User: The target is a Pseudomonas phage tail assembly chaperone-like domain-containing protein: MATLKSARNPRWNTEHTMITLDVVFVETQETLGEIPFSSSPNDSAAHGRDIYERAYAGEFGDIAEPVEIEVLASAMLKRDAASSLATAKINSLQTSLEIIEDTAELERATSEQTDRIPALKAEFKAWRIYRVRLAQIESKSGFPLSVEWPEPPAEPFIYSAPSDSTVQNTGT
The starting design is a 68-residue minibinder: QLNIESYKIYFSKFGGKPIVLLIFFYDGNELLISFPEEEFKEKLKEIIEFFKDDLSPKVLESLKKELQ

The two are predicted to dock like this:
């Protein structure tokens, strides 16, 4: 439980789901002074919900858009999370391909198993490209405020076999 | 007293200058601290001392390893 002594400079997070303020809590005034506090209507703590409602109602002034350094920090967290998800997907696809290869080497792979290889390889490549683009995000024009984020491959993945001459570029 | 249970450190650029972004996580909230990368060890030592009673034992030990 924290007792709000003062609050100023309300600002949205990128998603407009939380309002961050520079607050002084009575309990931490001597040790922390003024600190950023992210308030939310769904905060588990009553003081967090109360501060959000008061900020949303305009008690602390107009709510600004996020400050640039906070956008940068949010972008780094976003890239980290997306890269971790991509890595998990890449590892899963690599394992699926390895099992088919092992089956063919140690036993007898079915045509159903081997027919999956081209689609699995294409999806594997698409996720690796996506992860590379995430790794390059800091060098992209407009980072972090106006950068164009790469989109992950579709789930489920859309694969067109090369022998299908009627396949068109539908996702360009 | 905060209960800081995890953190993230990112090395980035702000206004073309190398910076460190240190993010503490506590009770569903975030505390962002930024400082010049060239001051990494000095600033991190100061931050650890300032927050020593707020850092979980796990986070404290992990941050000390960042100084090595």
């Amino acid at each position: 439980m924290a007792t709000l002594k003062s609050a100023r400079n309300p600002r949205w997070n990128t998603e407009h789901t939380m309002i961050t303020l520079d607050v002084v809590f009575v309990e931490t005034q001597e040790t922390l002074g003024e600190i950023p506090f992210s308030s939310s209507p769904n905060d588990s703590a009553a003081h967090g919900r109360d501060i959000y409602e008061r900020a949303y109602a305009g008690e602390f002034g107009d709510i600004a858009e996020p400050v640039e350094i906070e956008v940068l920090a949010s972008a780094m967290l976003k890239r980290d999370a997306a890269s971790s998800l991509a890595t998990a997907k890449i590892n899963s696809l690599q394992t699926s391909l390895e099992i088919i290869e092992d089956t063919a080497e140690l036993e007898r792979a079915t045509s159903e198993q081997t027919d999956r290889i081209p689609a699995l390889k294409a999806e594997f490549k698409a996720w690796r490209i996506y992860r590379v683009r995430l790794a390059q995000i800091e060098s992209k024009s407009g980072f972090p405020l106006s950068v164009e984020w790469p989109e992950p491959p579709a789930e489920p993945f859309i694969y067109s076999a090369p022998s299908d001459s009627t396949v068109q570029n539908t996702g360009t | 007293q905060l209960n800081i249970e995890s953190y993230k450190i990112y090395f980035s650029k702000f206004g073309g200058k190398p910076i460190v972004l240190l993010i503490f996580f506590y009770d569903g909230n975030e505390l962002l601290i930024s400082f010049p990368e060239e001051e990494f060890k000095e600033k991190l030592k100061e931050i650890i001392e300032f927050f020593k009673d707020d850092l979980s034992p796990k986070v404290l030990e992990s941050l000390k390893k960042e100084l090595q």
How does it sit on the target?

Reply: All the structures and binding outcomes here are computed, and none is measured. The binder lays three strands against a helical stretch of the target. Binder F14, L21, L32 and S34 gather around target I69, while binder Y10, I23 and F25 cover target L77. Binder Y10 also hydrogen-bonds to target D80, and binder S12 to target E138. Alongside, binder N29 and L31 meet F37 and P36 on a target strand, and binder L2, F50 and F51 surround the target's own L32.

User: Taking the best design so far as the incumbent, does the binder mutation L31I increase binding, decrease it or leave it unchanged?

Reply: Predicted binding is about unchanged. On the binder's third strand, leucine rests against target P36, whereas isoleucine makes no steady contact. Elsewhere, binder K8 reaches target L77. The starting design remains the incumbent.

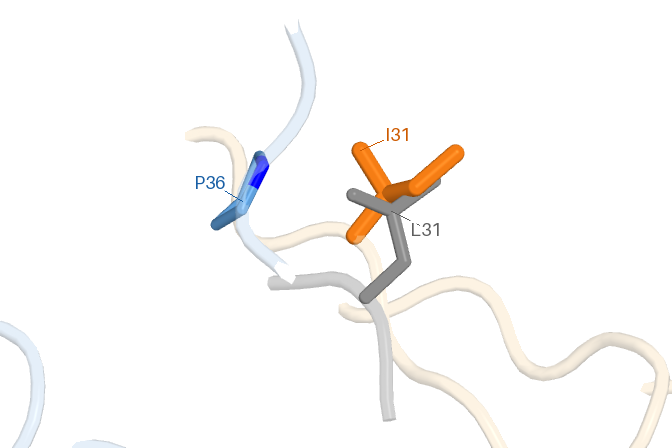
L31I beside target P36, with the old side chain gray, the new one orange and target residues blue. The close-ups each come from a single predicted structure, whose polar contacts are dashed; a bond that most other predictions lack is treated as absent in the text.

User: Does D53E make it a weaker binder?

Reply: No, it is predicted to be stronger, and this mutant becomes the incumbent. Neither side chain at this helix position holds a steady target contact. Binder K8 gains target L77, but it did that with L31I too, so the contacts don't explain the improvement. Glutamate generally suits helices better than aspartate, which may contribute.

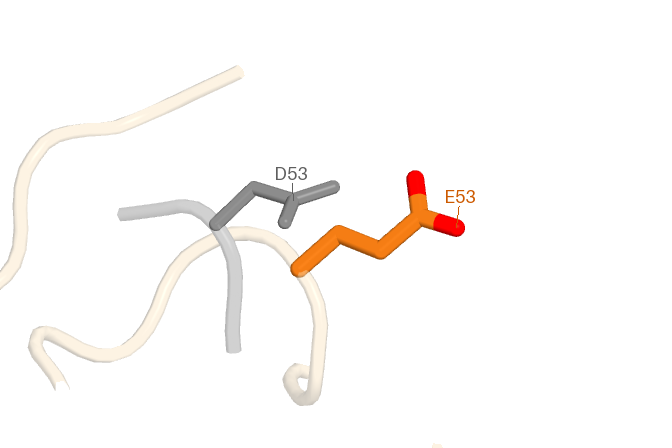
D53E, with no target residue close enough to be drawn.

User: Imagine the incumbent with only L2F changed. How would its affinity compare?

Reply: The modelled affinity is lower, so L2 stays. This loop leucine sits against target L32, while phenylalanine meets target F25 and T28 instead. The ring may be too bulky to nestle where leucine does.

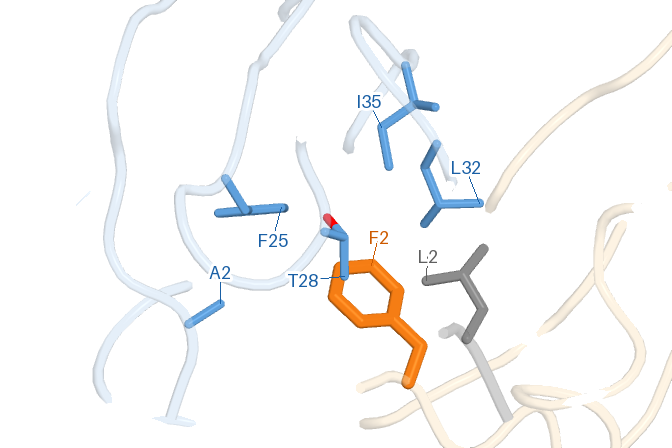
L2F with target A2, F25, T28, L32 and I35.

User: How would you classify the effect of F50Y on binding?

Reply: As a predicted decrease. In the incumbent, this helix phenylalanine only grazes target T31 and L32. Tyrosine settles against target L32, but binder L2 loses its hold there. The added hydroxyl perhaps disturbs how the binder's hydrophobic side chains share that residue. F50 is retained.

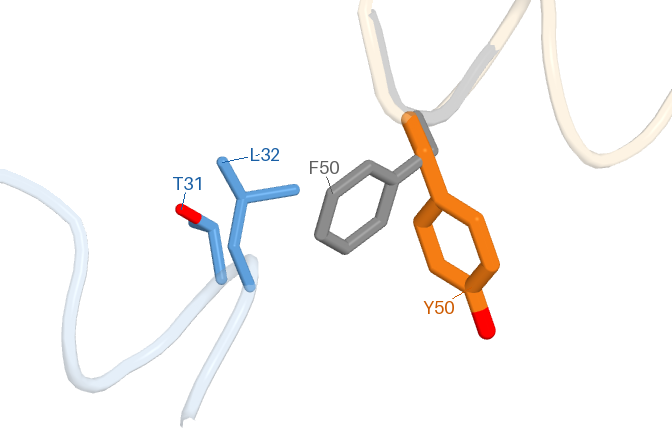
F50Y with target T31 and L32, the old binder laid onto the new pose.

User: Can you tell me whether F14H weakens binding?

Reply: Yes, in the prediction it does, and F14 stays. Both rings lie against target E68 and I69 from the binder's first strand. With the partners unchanged, a plausible reason is that the smaller, more polar histidine makes a poorer cover for target I69.

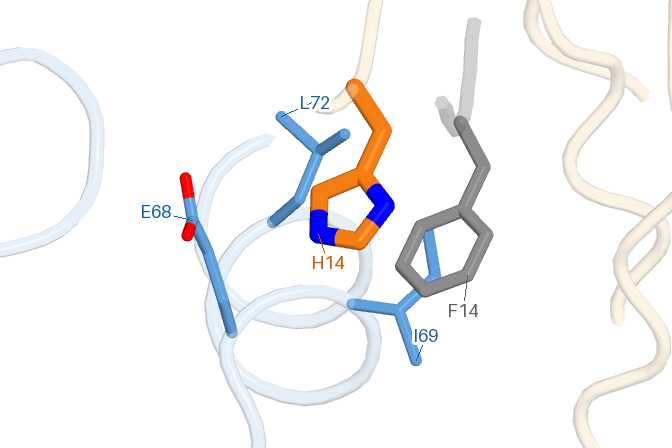
F14H with target E68, I69 and L72.

User: Suppose a mutant differs from the incumbent only by D54H. Where does its affinity fall?

Reply: Higher, by the prediction, so D54H is carried forward with D53E. Aspartate on the binder helix just brushes target L32. Histidine lies against target T28, T31 and L32, and hydrogen-bonds to T31. A ring with polar nitrogens seems well suited to this mix of hydroxyl and hydrocarbon groups. Binder F50 also gains contact with target L32, and binder N29 with target S38.

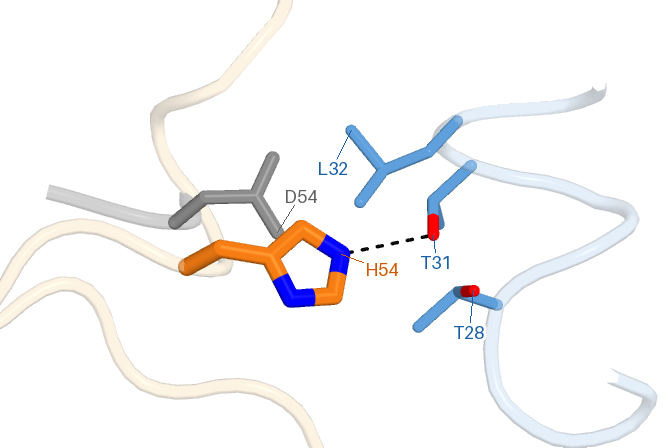
D54H with target T28, T31 and L32.

User: Is binding increased, decreased or unchanged by L31A?

Reply: Computed binding is decreased, so L31 stays. In the current incumbent, leucine spans target I35 and P36. Alanine reaches only P36, and nearby binder N29 loses target S38. A methyl group is probably too small to fill this hydrophobic spot.

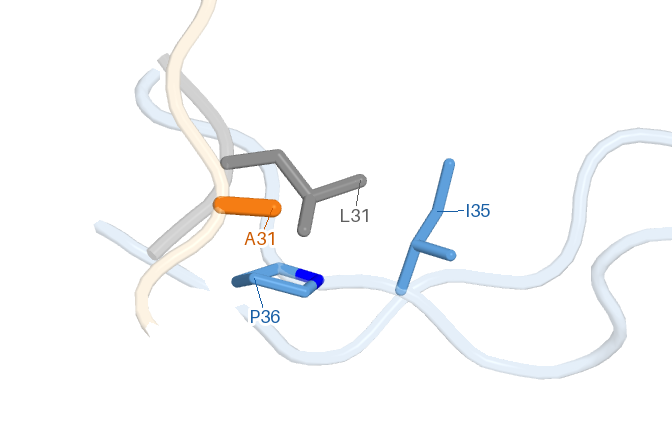
L31A with target I35 and P36.

User: Would the binder be weaker with its own L32 changed, as L32Y?

Reply: Yes, it is predicted to be far weaker. From the third strand, leucine fits against I69, E70 and A73 on the target helix, and tyrosine keeps only A73. That suggests a snug site with little room for a long, rigid, polar-tipped ring. The incumbent keeps its leucine.

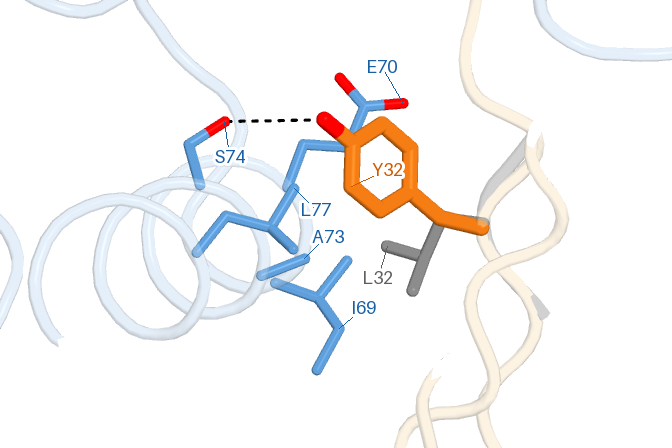
L32Y with target I69, E70, A73, S74 and L77.

User: Picture the incumbent with E53N. How does affinity compare?

Reply: The expected affinity is comparable, and E53 stays. Glutamate now touches target T31, and asparagine gives that up at no evident cost. Neither that contact nor the charge seems essential. Asparagine is no great helix former either, so the earlier gain over aspartate remains unexplained.

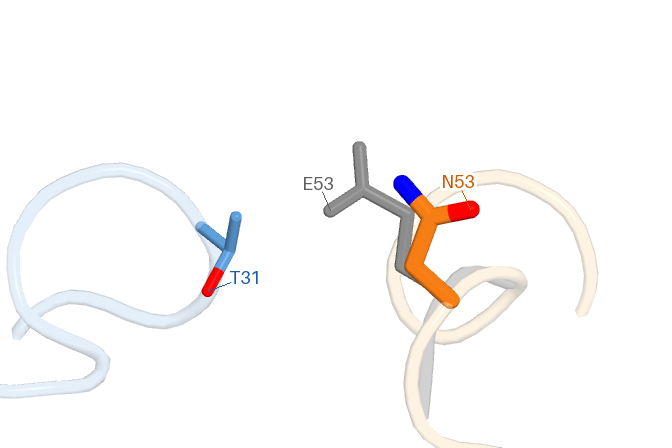
E53N beside target T31.

User: Which way does L2I move binding, if at all?

Reply: Predicted binding hardly moves, so the incumbent stands. Isoleucine preserves the leucine's contact with target L32 and adds target T28. Set beside L2F, this suggests that the loop does best with an aliphatic side chain that stays on target L32.

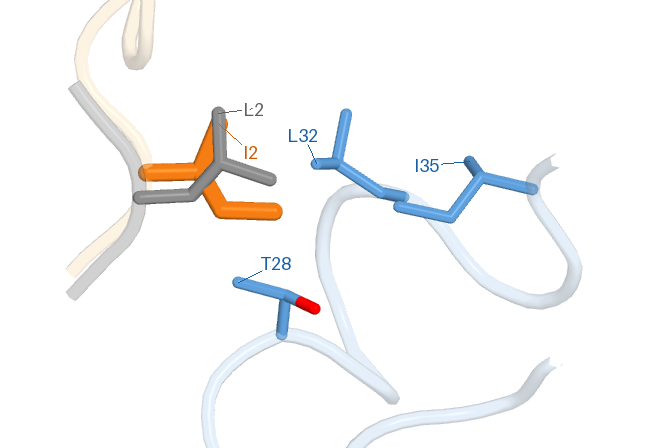
L2I with target T28, L32 and I35.

User: Is the Y10E mutant a weaker binder?

Reply: Yes, much weaker in the prediction, and Y10 is kept. On the first strand, tyrosine lies across target M76, L77 and D80 and hydrogen-bonds to D80. The mutant cannot be placed on the target with any confidence, so its contacts are unknown. Presumably, removing the ring and bringing a negative charge near target D80 are both costly.

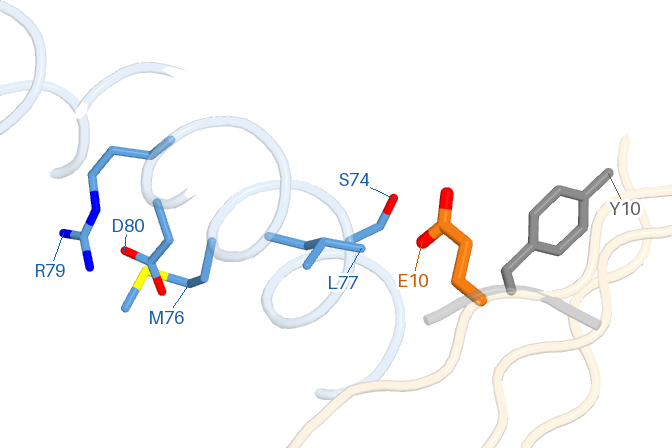
Y10E with target S74, M76, L77, R79 and D80.

User: If E30Y is the only difference from the incumbent, what happens to affinity?

Reply: The modelled affinity stays roughly level, and E30 remains. This third-strand glutamate only skims target P36 and L77. Tyrosine leans on target L77 and hydrogen-bonds to target S74, but binder K8 loses target L77 and binder I23 loses target A73. The gains and losses may cancel.

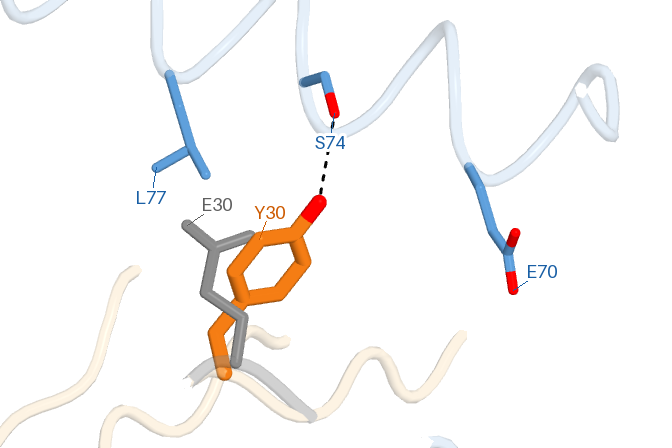
E30Y with target E70, S74 and L77.

User: How does K8M rate for binding: up, down or unchanged?

Reply: Essentially unchanged, as computed, so K8 stays. The first-strand lysine touches target L77 and forms a salt bridge with target D80, while methionine only grazes them. Binder S12 also loses its hydrogen bond to target E138, and binder N29 its contact with target S38. These interactions appear dispensable here, perhaps because water competes for exposed polar groups.

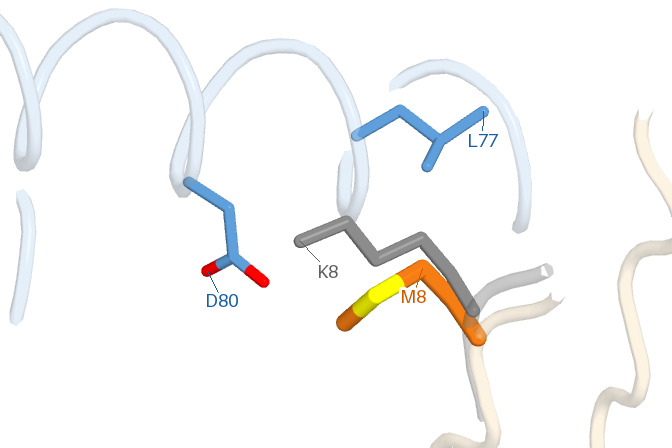
K8M with target L77 and D80.

User: Does L31I weaken binding when it is made in the present incumbent?

Reply: No, the two are predicted to be about equivalent, and L31 remains. This time isoleucine reaches target I35 and P36, just as leucine does. Given the alanine result, enough hydrophobic bulk seems to matter more than where the side chain branches.

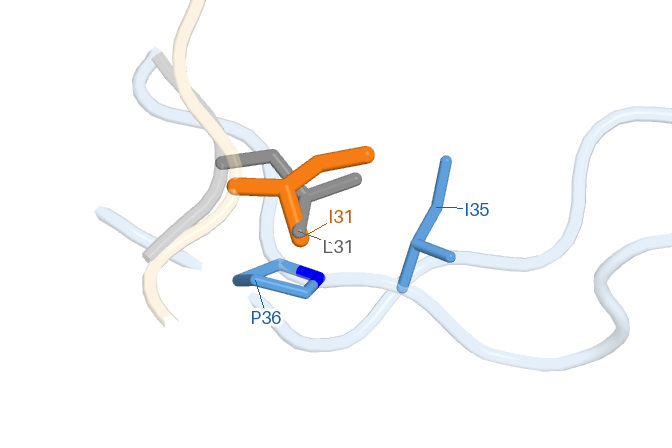
L31I with target I35 and P36.

User: Imagine a mutant carrying Y26R. How would its affinity compare?

Reply: Far lower, according to the prediction, so Y26 stays. On the binder's second strand, tyrosine and arginine both meet target F37, but the surroundings shift. Binder H54 loses target T31, hydrogen bond included, and binder N29 trades target S38 for a hydrogen bond to target D43. Binder L21 picks up target A73, and binder F50 target T31. Replacing an aromatic ring with a flexible, charged chain may unsettle the fit more than the new contacts can repay.

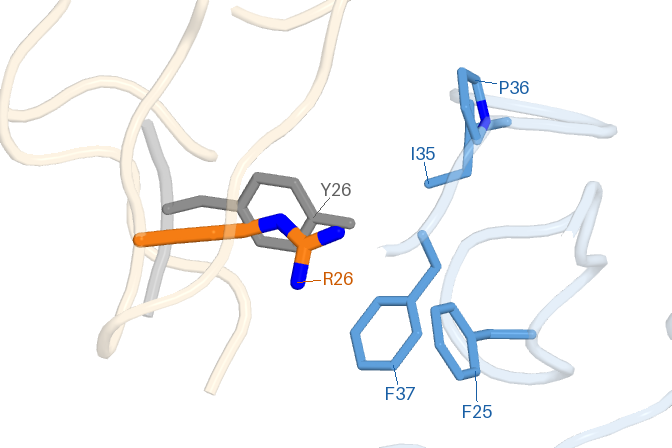
Y26R with target F25, I35, P36 and F37.

User: Does H54L raise binding, lower it or leave it alone?

Reply: It lowers predicted binding, and H54 is kept. Leucine retains target L32 but loses target T28 and T31, along with the hydrogen bond. Since aspartate also trails histidine, the site seems to reward reach and hydrogen bonding together.

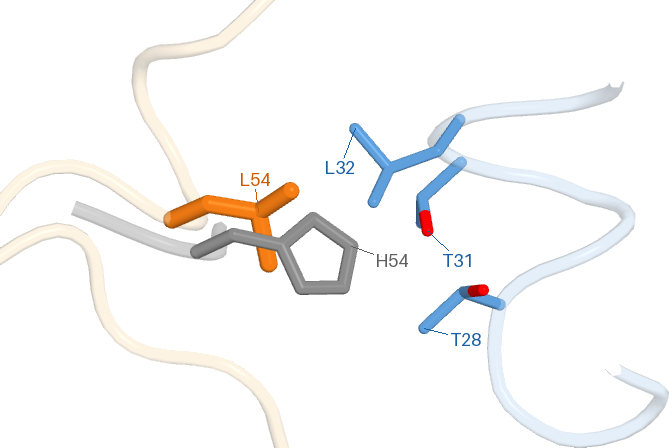
H54L with target T28, T31 and L32.

User: Might E30F give a weaker binder?

Reply: It is expected to bind about as well, so the incumbent is unchanged. Glutamate lightly touches target P36 and L77, and phenylalanine just as lightly touches target P36 and S74. Binder K8 loses target L77 and its salt bridge to target D80. As with tyrosine, a ring seems to offer no net benefit at this peripheral position.

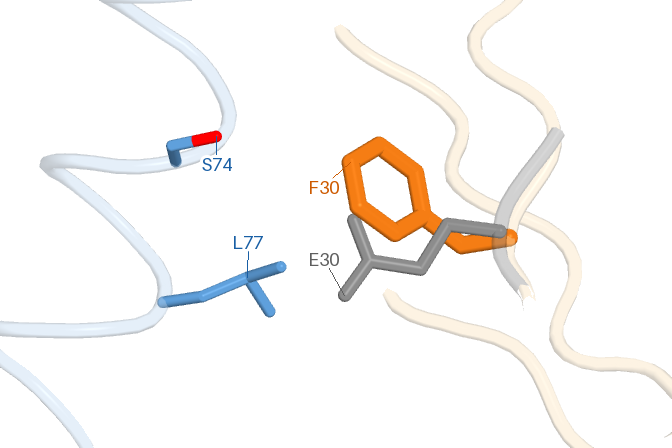
E30F with target S74 and L77.

User: Consider the incumbent with N29Q alone. How does its affinity compare?

Reply: The predicted affinity is higher, and this mutant becomes the incumbent. Both third-strand amides sit against target F37 and S38 and hydrogen-bond to the S38 backbone. Binder K8 loses target L77 and binder I23 loses target A73, so the contacts don't account for the gain. Glutamine's extra methylene might let the same bond form with less strain.

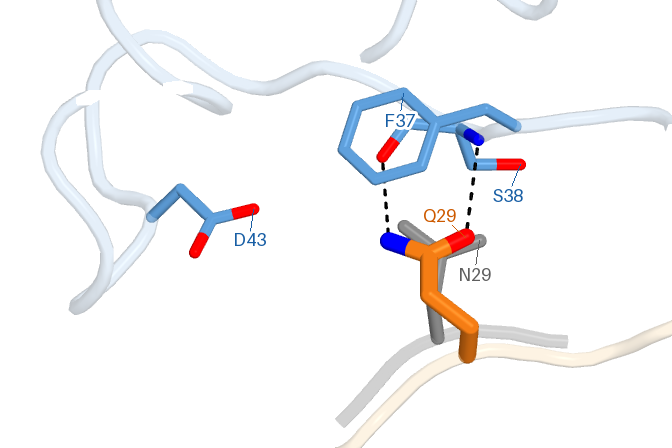
N29Q with target F37, S38 and D43.

User: Which design is best overall?

Reply: The one combining N29Q, D53E and D54H, which has a confidently modelled interface and is predicted to bind far better than the start: QLNIESYKIYFSKFGGKPIVLLIFFYDGQELLISFPEEEFKEKLKEIIEFFKEHLSPKVLESLKKELQ

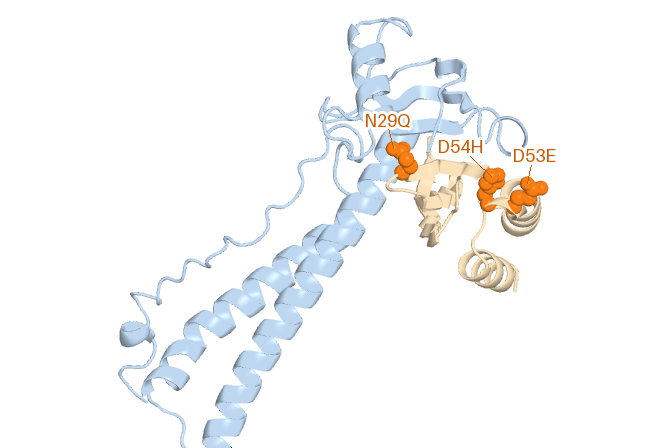
The final complex, with the target pale blue, the binder pale orange and the side chains that differ from the start as orange spheres.

User: What does this target want from a binder?

Reply: The predictions favor a closely fitted hydrophobic surface with well-placed hydrogen bonds. Against the target helix, that means tyrosine at binder position 10 for target M76, L77 and D80, phenylalanine at 14 beside target I69, and leucine at 32 over target I69, E70 and A73. Along the target strand, they favor leucine or isoleucine at binder position 31, glutamine at 29 to reach the target S38 backbone, and tyrosine at 26. Around target T31 and L32, they favor histidine at binder position 54, phenylalanine at 50 and leucine or isoleucine at 2.

Binder positions 8 and 30 tolerate the alternatives tried, and at 53 glutamate or asparagine appears preferable to aspartate. The predictions argue most strongly against Y10E, Y26R and L32Y in the binder. They also disfavor enlarging binder positions 2 or 50, shrinking 31, making 14 more polar, or giving up the hydrogen-bonding ring at 54.